# Designing a minibinder against a PhoH-like protein

The surface that concerns us on this PhoH-like protein is a mostly helical stretch with adjoining loops, where acidic side chains lie beside hydrophobic ones. Our binder has 63 residues. Every structure and binding effect described here comes from computation, with nothing measured.

Target sequence: MRFDNDKEINLKNNKERDRFYKKMSEEQKLFFHSIKGNIFTFCEAVAGTGKSHVSVAAMVDMLANGEIDKIVYIQKASERYLEHGFLPGGIEEKTEALWTPFYDAMLTLGYFPETVSRMVQQGIIQLTTDSTLRGINLENAGVILDECESMDTETLKLIFTRCHDSCHVVMIGDIKQKDNRGRNDYFVAYGDYLANSKLGNKCYLTKNYRGKFSQLAEDFGG

Starting binder: DRAREVIERLMRSDLSVSLAEIWVKILIRGNEENRAKAVRILKEYSKSGDKPDVVKALLAVVE

In silico complex, binder last:
């Protein structure tokens, strides 16, 4: 029955989503509930902390409860993806790799590939980059800006000014991975400005869940 | 069984080979048990001849 109805997507009664929530750390639960309770959440998070998983979990929960109609996942496009354009035999592979954190989060929450693909095809999920802002629906939307430390302030402002009060916006950045070009020095200040308002909140994810090697690699330089 | 469910859904779907590879990489990342299961399941599909180009590409990822 379920796979015979291509138009129906069932997000409710998901044991994997409930299990993931129960296993969240205190930091992760604060982040999860900040996303649901505020128009804007700024999270400083390092690699391996579950930042994408928690943010996607919050958005899927709101989507399942009818609090939002759409999830928009915005990733920083690498200059290599844009520079190469459409490479023979490889362009889809490079573009799709940008969405790996989102796909990984969805699988962890118990949502399988064809369900996610159908949600994308139906416009319930929009996977896009900071260089492609066309077609963004910014009403009743959960908006995830991942890897914000690489986005310039003009791009961030353009996105944020398109968000109606019905949105739930998450800005995630790793301050240790700042771009040396100087323009990204302002992303923390902008995030803090919005987070310190009545419409926002600031969160942190500090504990690495990937393991000993990942933690050692992350500790370099700091 | 997550490994079997993911692979069966991929085989029923119209997903591109490149997207299917990404999902299988996610399935097996840091999980040797899922990797071993994926190898076994994909070899079953190889014997049946179903979507042989997809099966070959996915076996290359997991082996």
């Amino acid at each position: 029955m379920r796979f015979d109805n291509d138009k129906e997507i069932n997000l409710k009664n998901n044991k994997e989503r409930d299990r993931f929530y129960k296993k969240m750390s205190e930091e992760q639960k604060l982040f999860f509930h900040s996303i649901k309770g505020n128009i804007f959440t700024f999270c400083e998070a390092v690699a391996g902390t579950g930042k994408s998983h928690v943010s996607v979990a919050a958005m899927v929960d709101m989507l399942a409860n009818g609090e939002i109609d759409k999830i928009v996942y915005i990733q920083k496009a690498s200059e290599r993806y844009l520079e190469h354009g459409f490479l023979p035999g490889g362009i889809e592979e490079k573009t799709e790799a940008l969405w790996t954190p989102f796909y990984d989060a969805m699988l962890t929450l118990g949502y399988f590939p064809e369900t996610v693909s159908r949600m994308v095809q139906q416009g319930i999920i929009q996977l896009t980059t900071d260089s492609t802002l066309r077609g963004i629906n910014l009403e009743n939307a959960g908006v995830i800006l991942d890897e914000c430390e690489s986005m310039d302030t003009e791009t961030l402002k353009l996105i944020f000014t398109r968000c109606h009060d019905s949105c739930h916006v998450v800005m995630i950045g790793d301050i240790k991975q700042k771009d040396n070009r100087g323009r990204n020095d302002y992303f923390v200040a902008y995030g803090d400005y919005l987070a310190n308002s009545k419409l926002g909140n600031k969160c942190y994810l500090t504990k690495n869940y990937r393991g000993k090697f990942s933690q050692l690699a992350e500790d370099f330089g700091g | 069984d997550r490994a079997r469910e993911v692979i069966e859904r991929l085989m029923r779907s119209d997903l591109s080979v490149s997207l299917a590879e990404i999902w299988v990489k996610i399935l097996i990342r840091g999980n040797e048990e899922n990797r071993a299961k994926a190898v076994r399941i994909l070899k079953e599909y190889s014997k049946s001849g179903d979507k042989p180009d997809v099966v070959k590409a996915l076996l290359a990822v997991v082996e």

Substitutions always refer to the binder. Each design is built on, and compared with, the template, meaning the best sequence so far.

## The binder's first two helices

For the I22Q variant, we'd expect weaker binding than the template's. A polar amide replaces a hydrophobic side chain in helix 2. Neither version has a reliably modelled position on the target, so contacts cannot explain the difference.

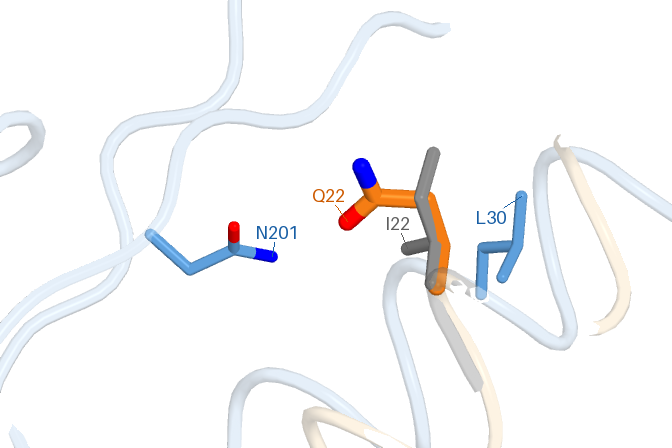
I22Q near target L30 and N201, with the old binder overlaid on the new pose (old side chain gray, new orange, target residues blue). In every panel, a dashed line is a polar contact in that particular model; a bond that most other predictions lack is treated as absent in the text.

The bottom line on V6Y is poorer predicted binding. A small branched residue in helix 1 becomes a bulky aromatic one, and the binder's placement stays uncertain.

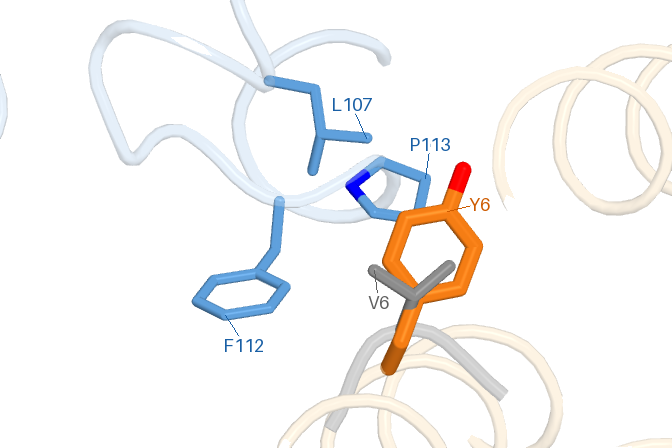
V6Y with target L107, F112 and P113.

With W23K, the modelled complex seems more loosely bound. Helix 2 trades a large ring system for a flexible, charged chain, again with no dependable contacts to interpret.

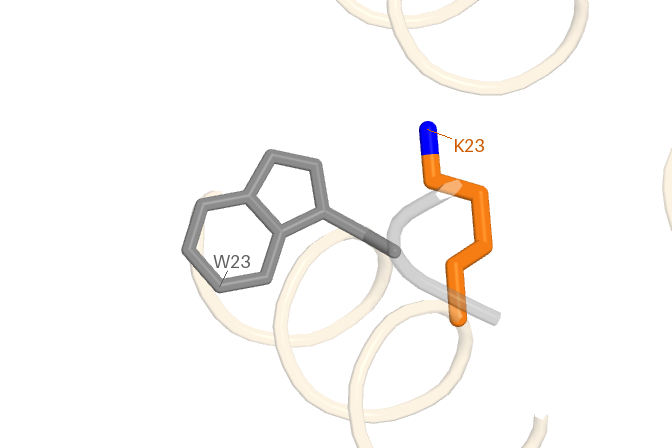
W23K, with the old binder overlaid on the new pose and no target residue close enough to draw.

Judged against the template, R9K/S13L is predicted to diminish binding. It keeps a positive charge in helix 1 and makes a loop position hydrophobic. The docking remains unresolved, and neither change can be singled out.

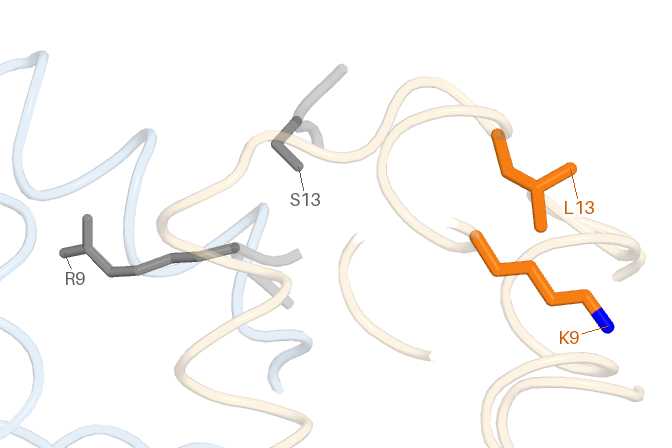
R9K/S13L, with the old binder overlaid on the new pose and no target residue within drawing range.

The computed effect of E21Q/I26G is detrimental. Helix 2 loses a negative charge and a hydrophobic side chain. Glycine tends to destabilize helices, but without a trustworthy pose that explanation is only a guess. The starting sequence remains the template.

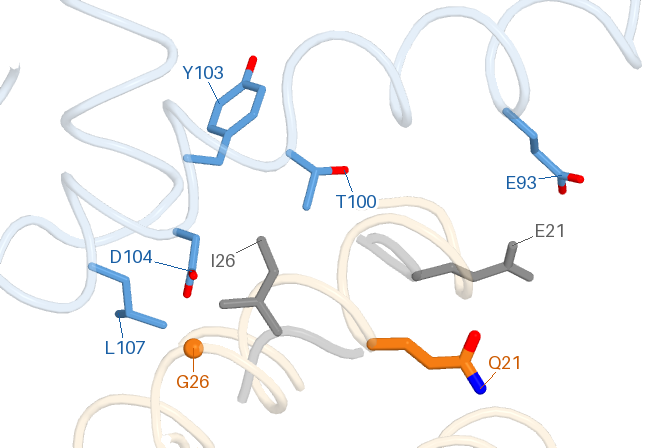
E21Q/I26G with target E93, T100, Y103, D104 and L107.

## The middle of helix 2

The E21K/I22V variant is predicted to bind the target better, and it becomes the template. Where the starting binder has no clear placement, this one docks with confidence. K21 forms a salt bridge with target E93, while V22 rests against target E96 and Y103. Reversing the charge plausibly suits this acidic surface, and valine keeps position 22 hydrophobic with less bulk. Because the substitutions arrive together, we cannot divide the credit.

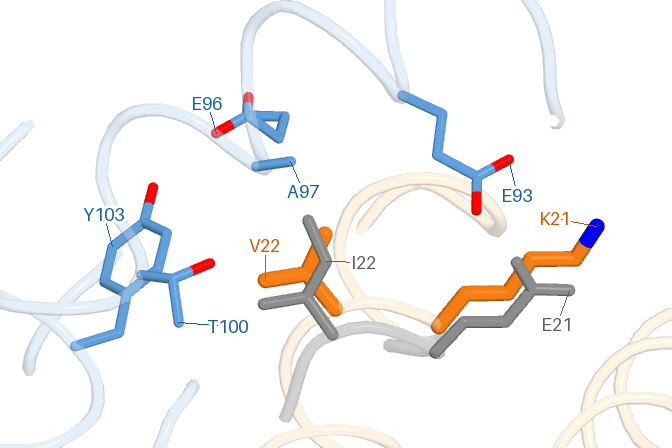
E21K/I22V with target E93, E96, A97, T100 and Y103.

For E5W/K21E, we'd expect far weaker binding than the template's. In the template, E5 of helix 1 lies against target F112 and K21 pairs with target E93; the variant has no reliable pose. Restoring an acid opposite E93 could turn attraction into repulsion, although the bulky tryptophan may also be responsible.

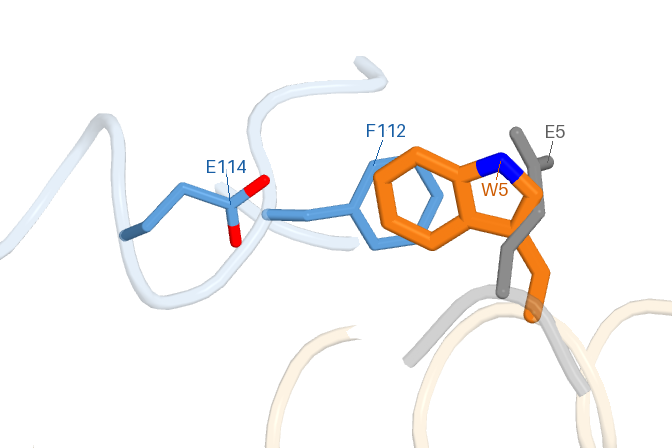
E5W with target F112 and E114.

For V22T/W23Y, the prediction comes down to poorer binding. The template's V22 touches target E96 and Y103, and its W23 spreads across target Y103, L107, P113 and V116. With a polar hydroxyl at 22 and a smaller ring at 23, the docking becomes uncertain, perhaps because less hydrophobic surface is buried.

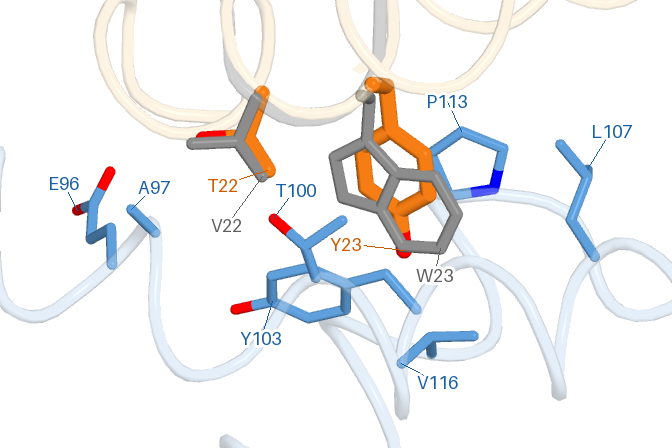
V22T/W23Y with target E96, A97, T100, Y103, L107, P113 and V116.

With W23Y alone, the modelled complex seems much more loosely bound. This substitution is enough to unsettle the pose without any change at 22. We can infer that this template relies on tryptophan's broad coverage of the target's hydrophobic patch. E21K/I22V remains the template.

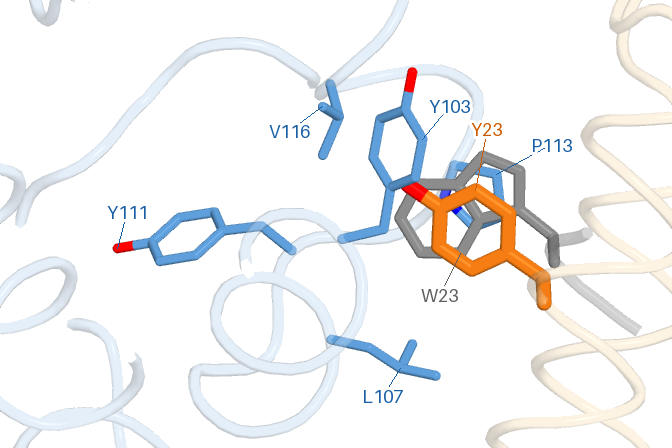
W23Y with target Y103, L107, Y111, P113 and V116.

## Helix 4 and the far end of helix 2

Relative to the template, V62A confers essentially no change in predicted binding. Neither valine nor alanine at this helix 4 position makes lasting contact with the target, which fits the neutral result. The template keeps its valine.

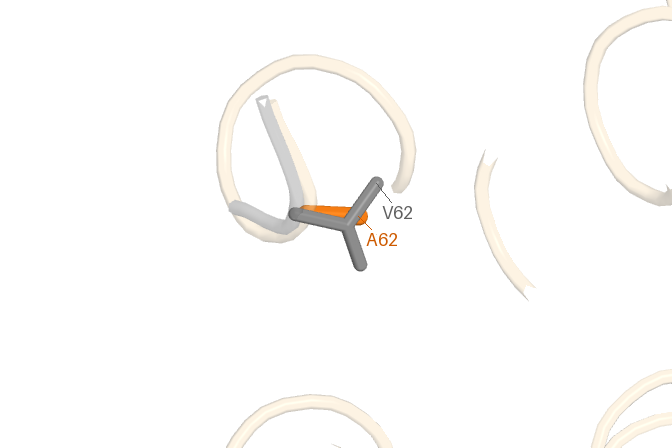
V62A, with no target residue near enough to show.

The computed effect of G30R is favorable, and it joins the template. Glycine makes no stable contact here. Arginine forms a salt bridge with target D104, donates hydrogen bonds to the D104 backbone and to target T108, and lies against target L107. Its long aliphatic stem and charged tip suit a site where hydrophobic and acidic residues meet.

The neighbors adjust too. Binder V22 gains contact with target A97, while binder R29 loses its own salt bridge to D104 and sits near the like-charged target R210. The new interactions apparently outweigh those costs.

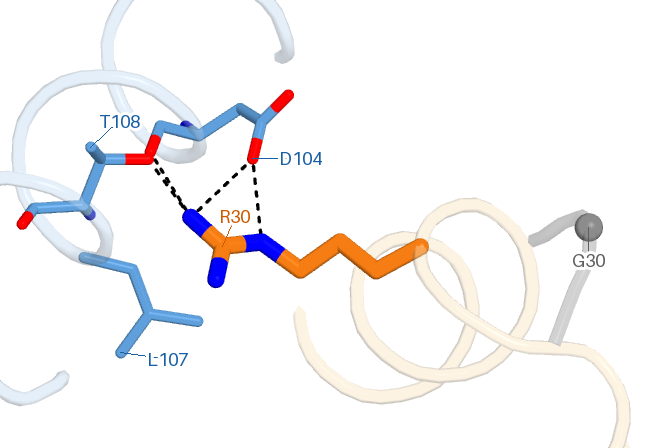
G30R with target D104, L107 and T108, the old binder overlaid on the new pose.

## Helix 2 opposite target Y103

On the template that now carries R30, the W23Y variant is predicted to bind the target better, and it is carried forward. Tyrosine keeps the contacts with target Y103 and P113 but gives up L107 and V116. Elsewhere, binder R2 leaves target L107 and binder V22 leaves target A97.

These losses do not explain an improvement. Yet the same substitution fares far worse before G30R, so its effect depends on context. Perhaps R30, which also touches L107, anchors the helix well enough to make the larger ring unnecessary.

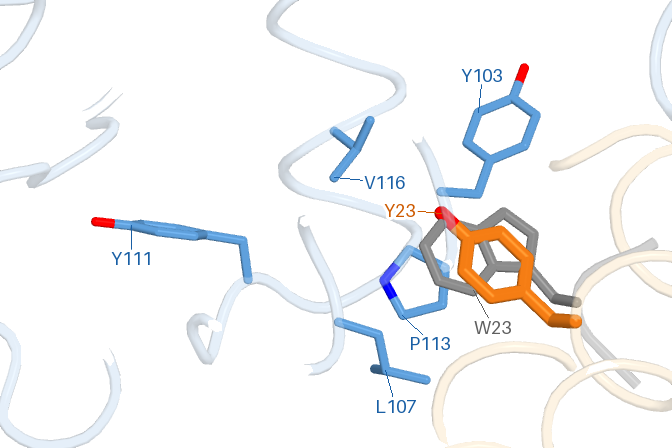
W23Y in the R30 background, with target Y103, L107, Y111, P113 and V116.

For Y23V, we'd expect much weaker binding than the template's. Tyrosine's packing against target Y103 and P113 gives way to an uncertain pose. Valine is probably too short to span those residues, and it is less comfortable in a helix. Y23 stays.

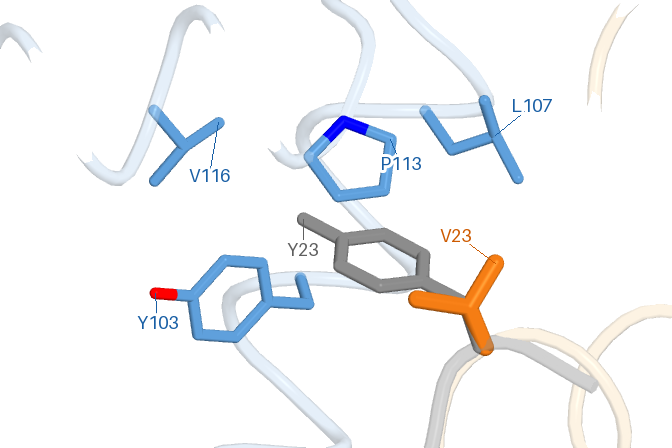
Y23V with target Y103, L107, P113 and V116.

## Helix 3 and the N-terminal helices

The upshot of K37T is improved predicted binding, so it enters the template. Neither lysine nor threonine at this helix 3 position holds a contact with the target, leaving the gain unexplained.

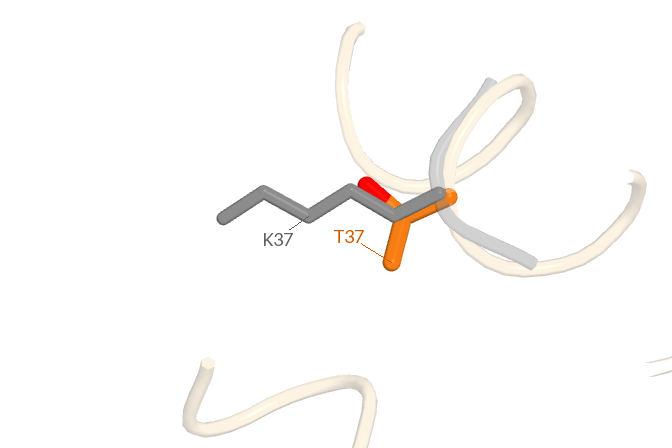
K37T, with no target residue close enough to draw.

With R2I/K25R, the modelled complex seems more tightly bound, and both substitutions are kept. In helix 1, R2 only grazes target E16, whereas I2 packs against target F112, a natural partner for a hydrophobic side chain. In helix 2, R25 preserves the salt bridge that K25 makes with target E93. The new packing is a plausible source of the gain, but neither substitution is tested alone.

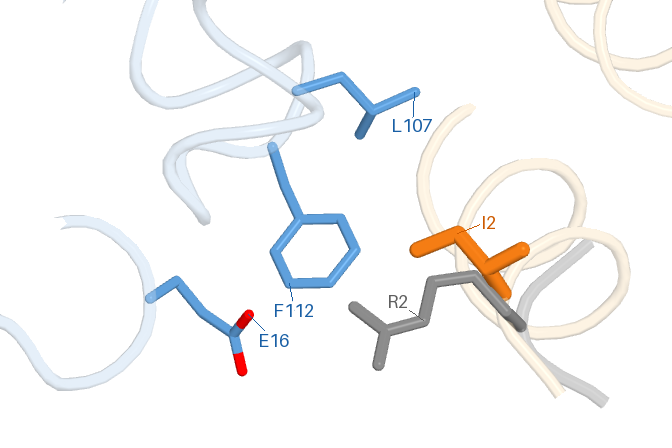
R2I with target E16, L107 and F112.

## The assembled interface

The best design overall carries R2I/E21K/I22V/W23Y/K25R/G30R/K37T. It has a confidently modelled interface and is predicted to bind far better than the starting sequence.

Final binder: DIAREVIERLMRSDLSVSLAKVYVRILIRRNEENRATAVRILKEYSKSGDKPDVVKALLAVVE

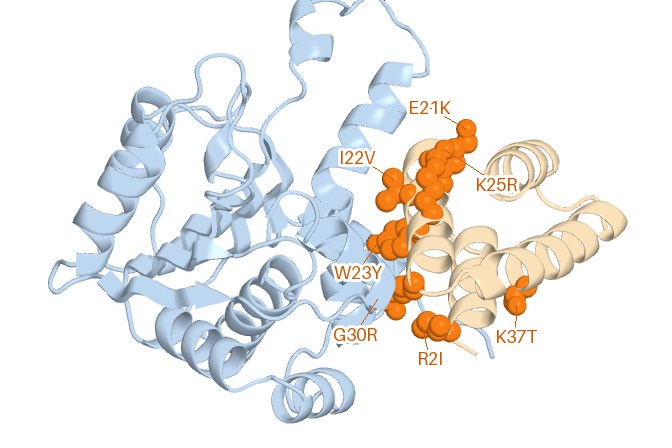
The final complex, with the target pale blue, the binder pale orange and side chains that differ from the start as orange spheres.

## What this target wants from a binder

The predictions favor a helix 2 that offers positive charge to the target's acids: K21 and R25 facing target E93, and R30 reaching target D104 and T108. Between them, compact hydrophobic V22 meets target E96 and T100, and I26 meets target T100, Y103 and D104. Position 23 favors an aromatic ring against target Y103 and P113, with tryptophan preferred before R30 is present and tyrosine afterward.

Helix 1 supplies a second, largely hydrophobic contact area. Binder I2, E5, V6 and R9 gather around target F112, R9 also pairs with target E114, and binder L10 and the loop residue L15 cover target P113.

The computed results argue against a short side chain at 23 and, less firmly, against an acid at 21, which is only changed alongside other positions. Above all, avoid assuming that a preference at position 23 survives a change in its neighbors.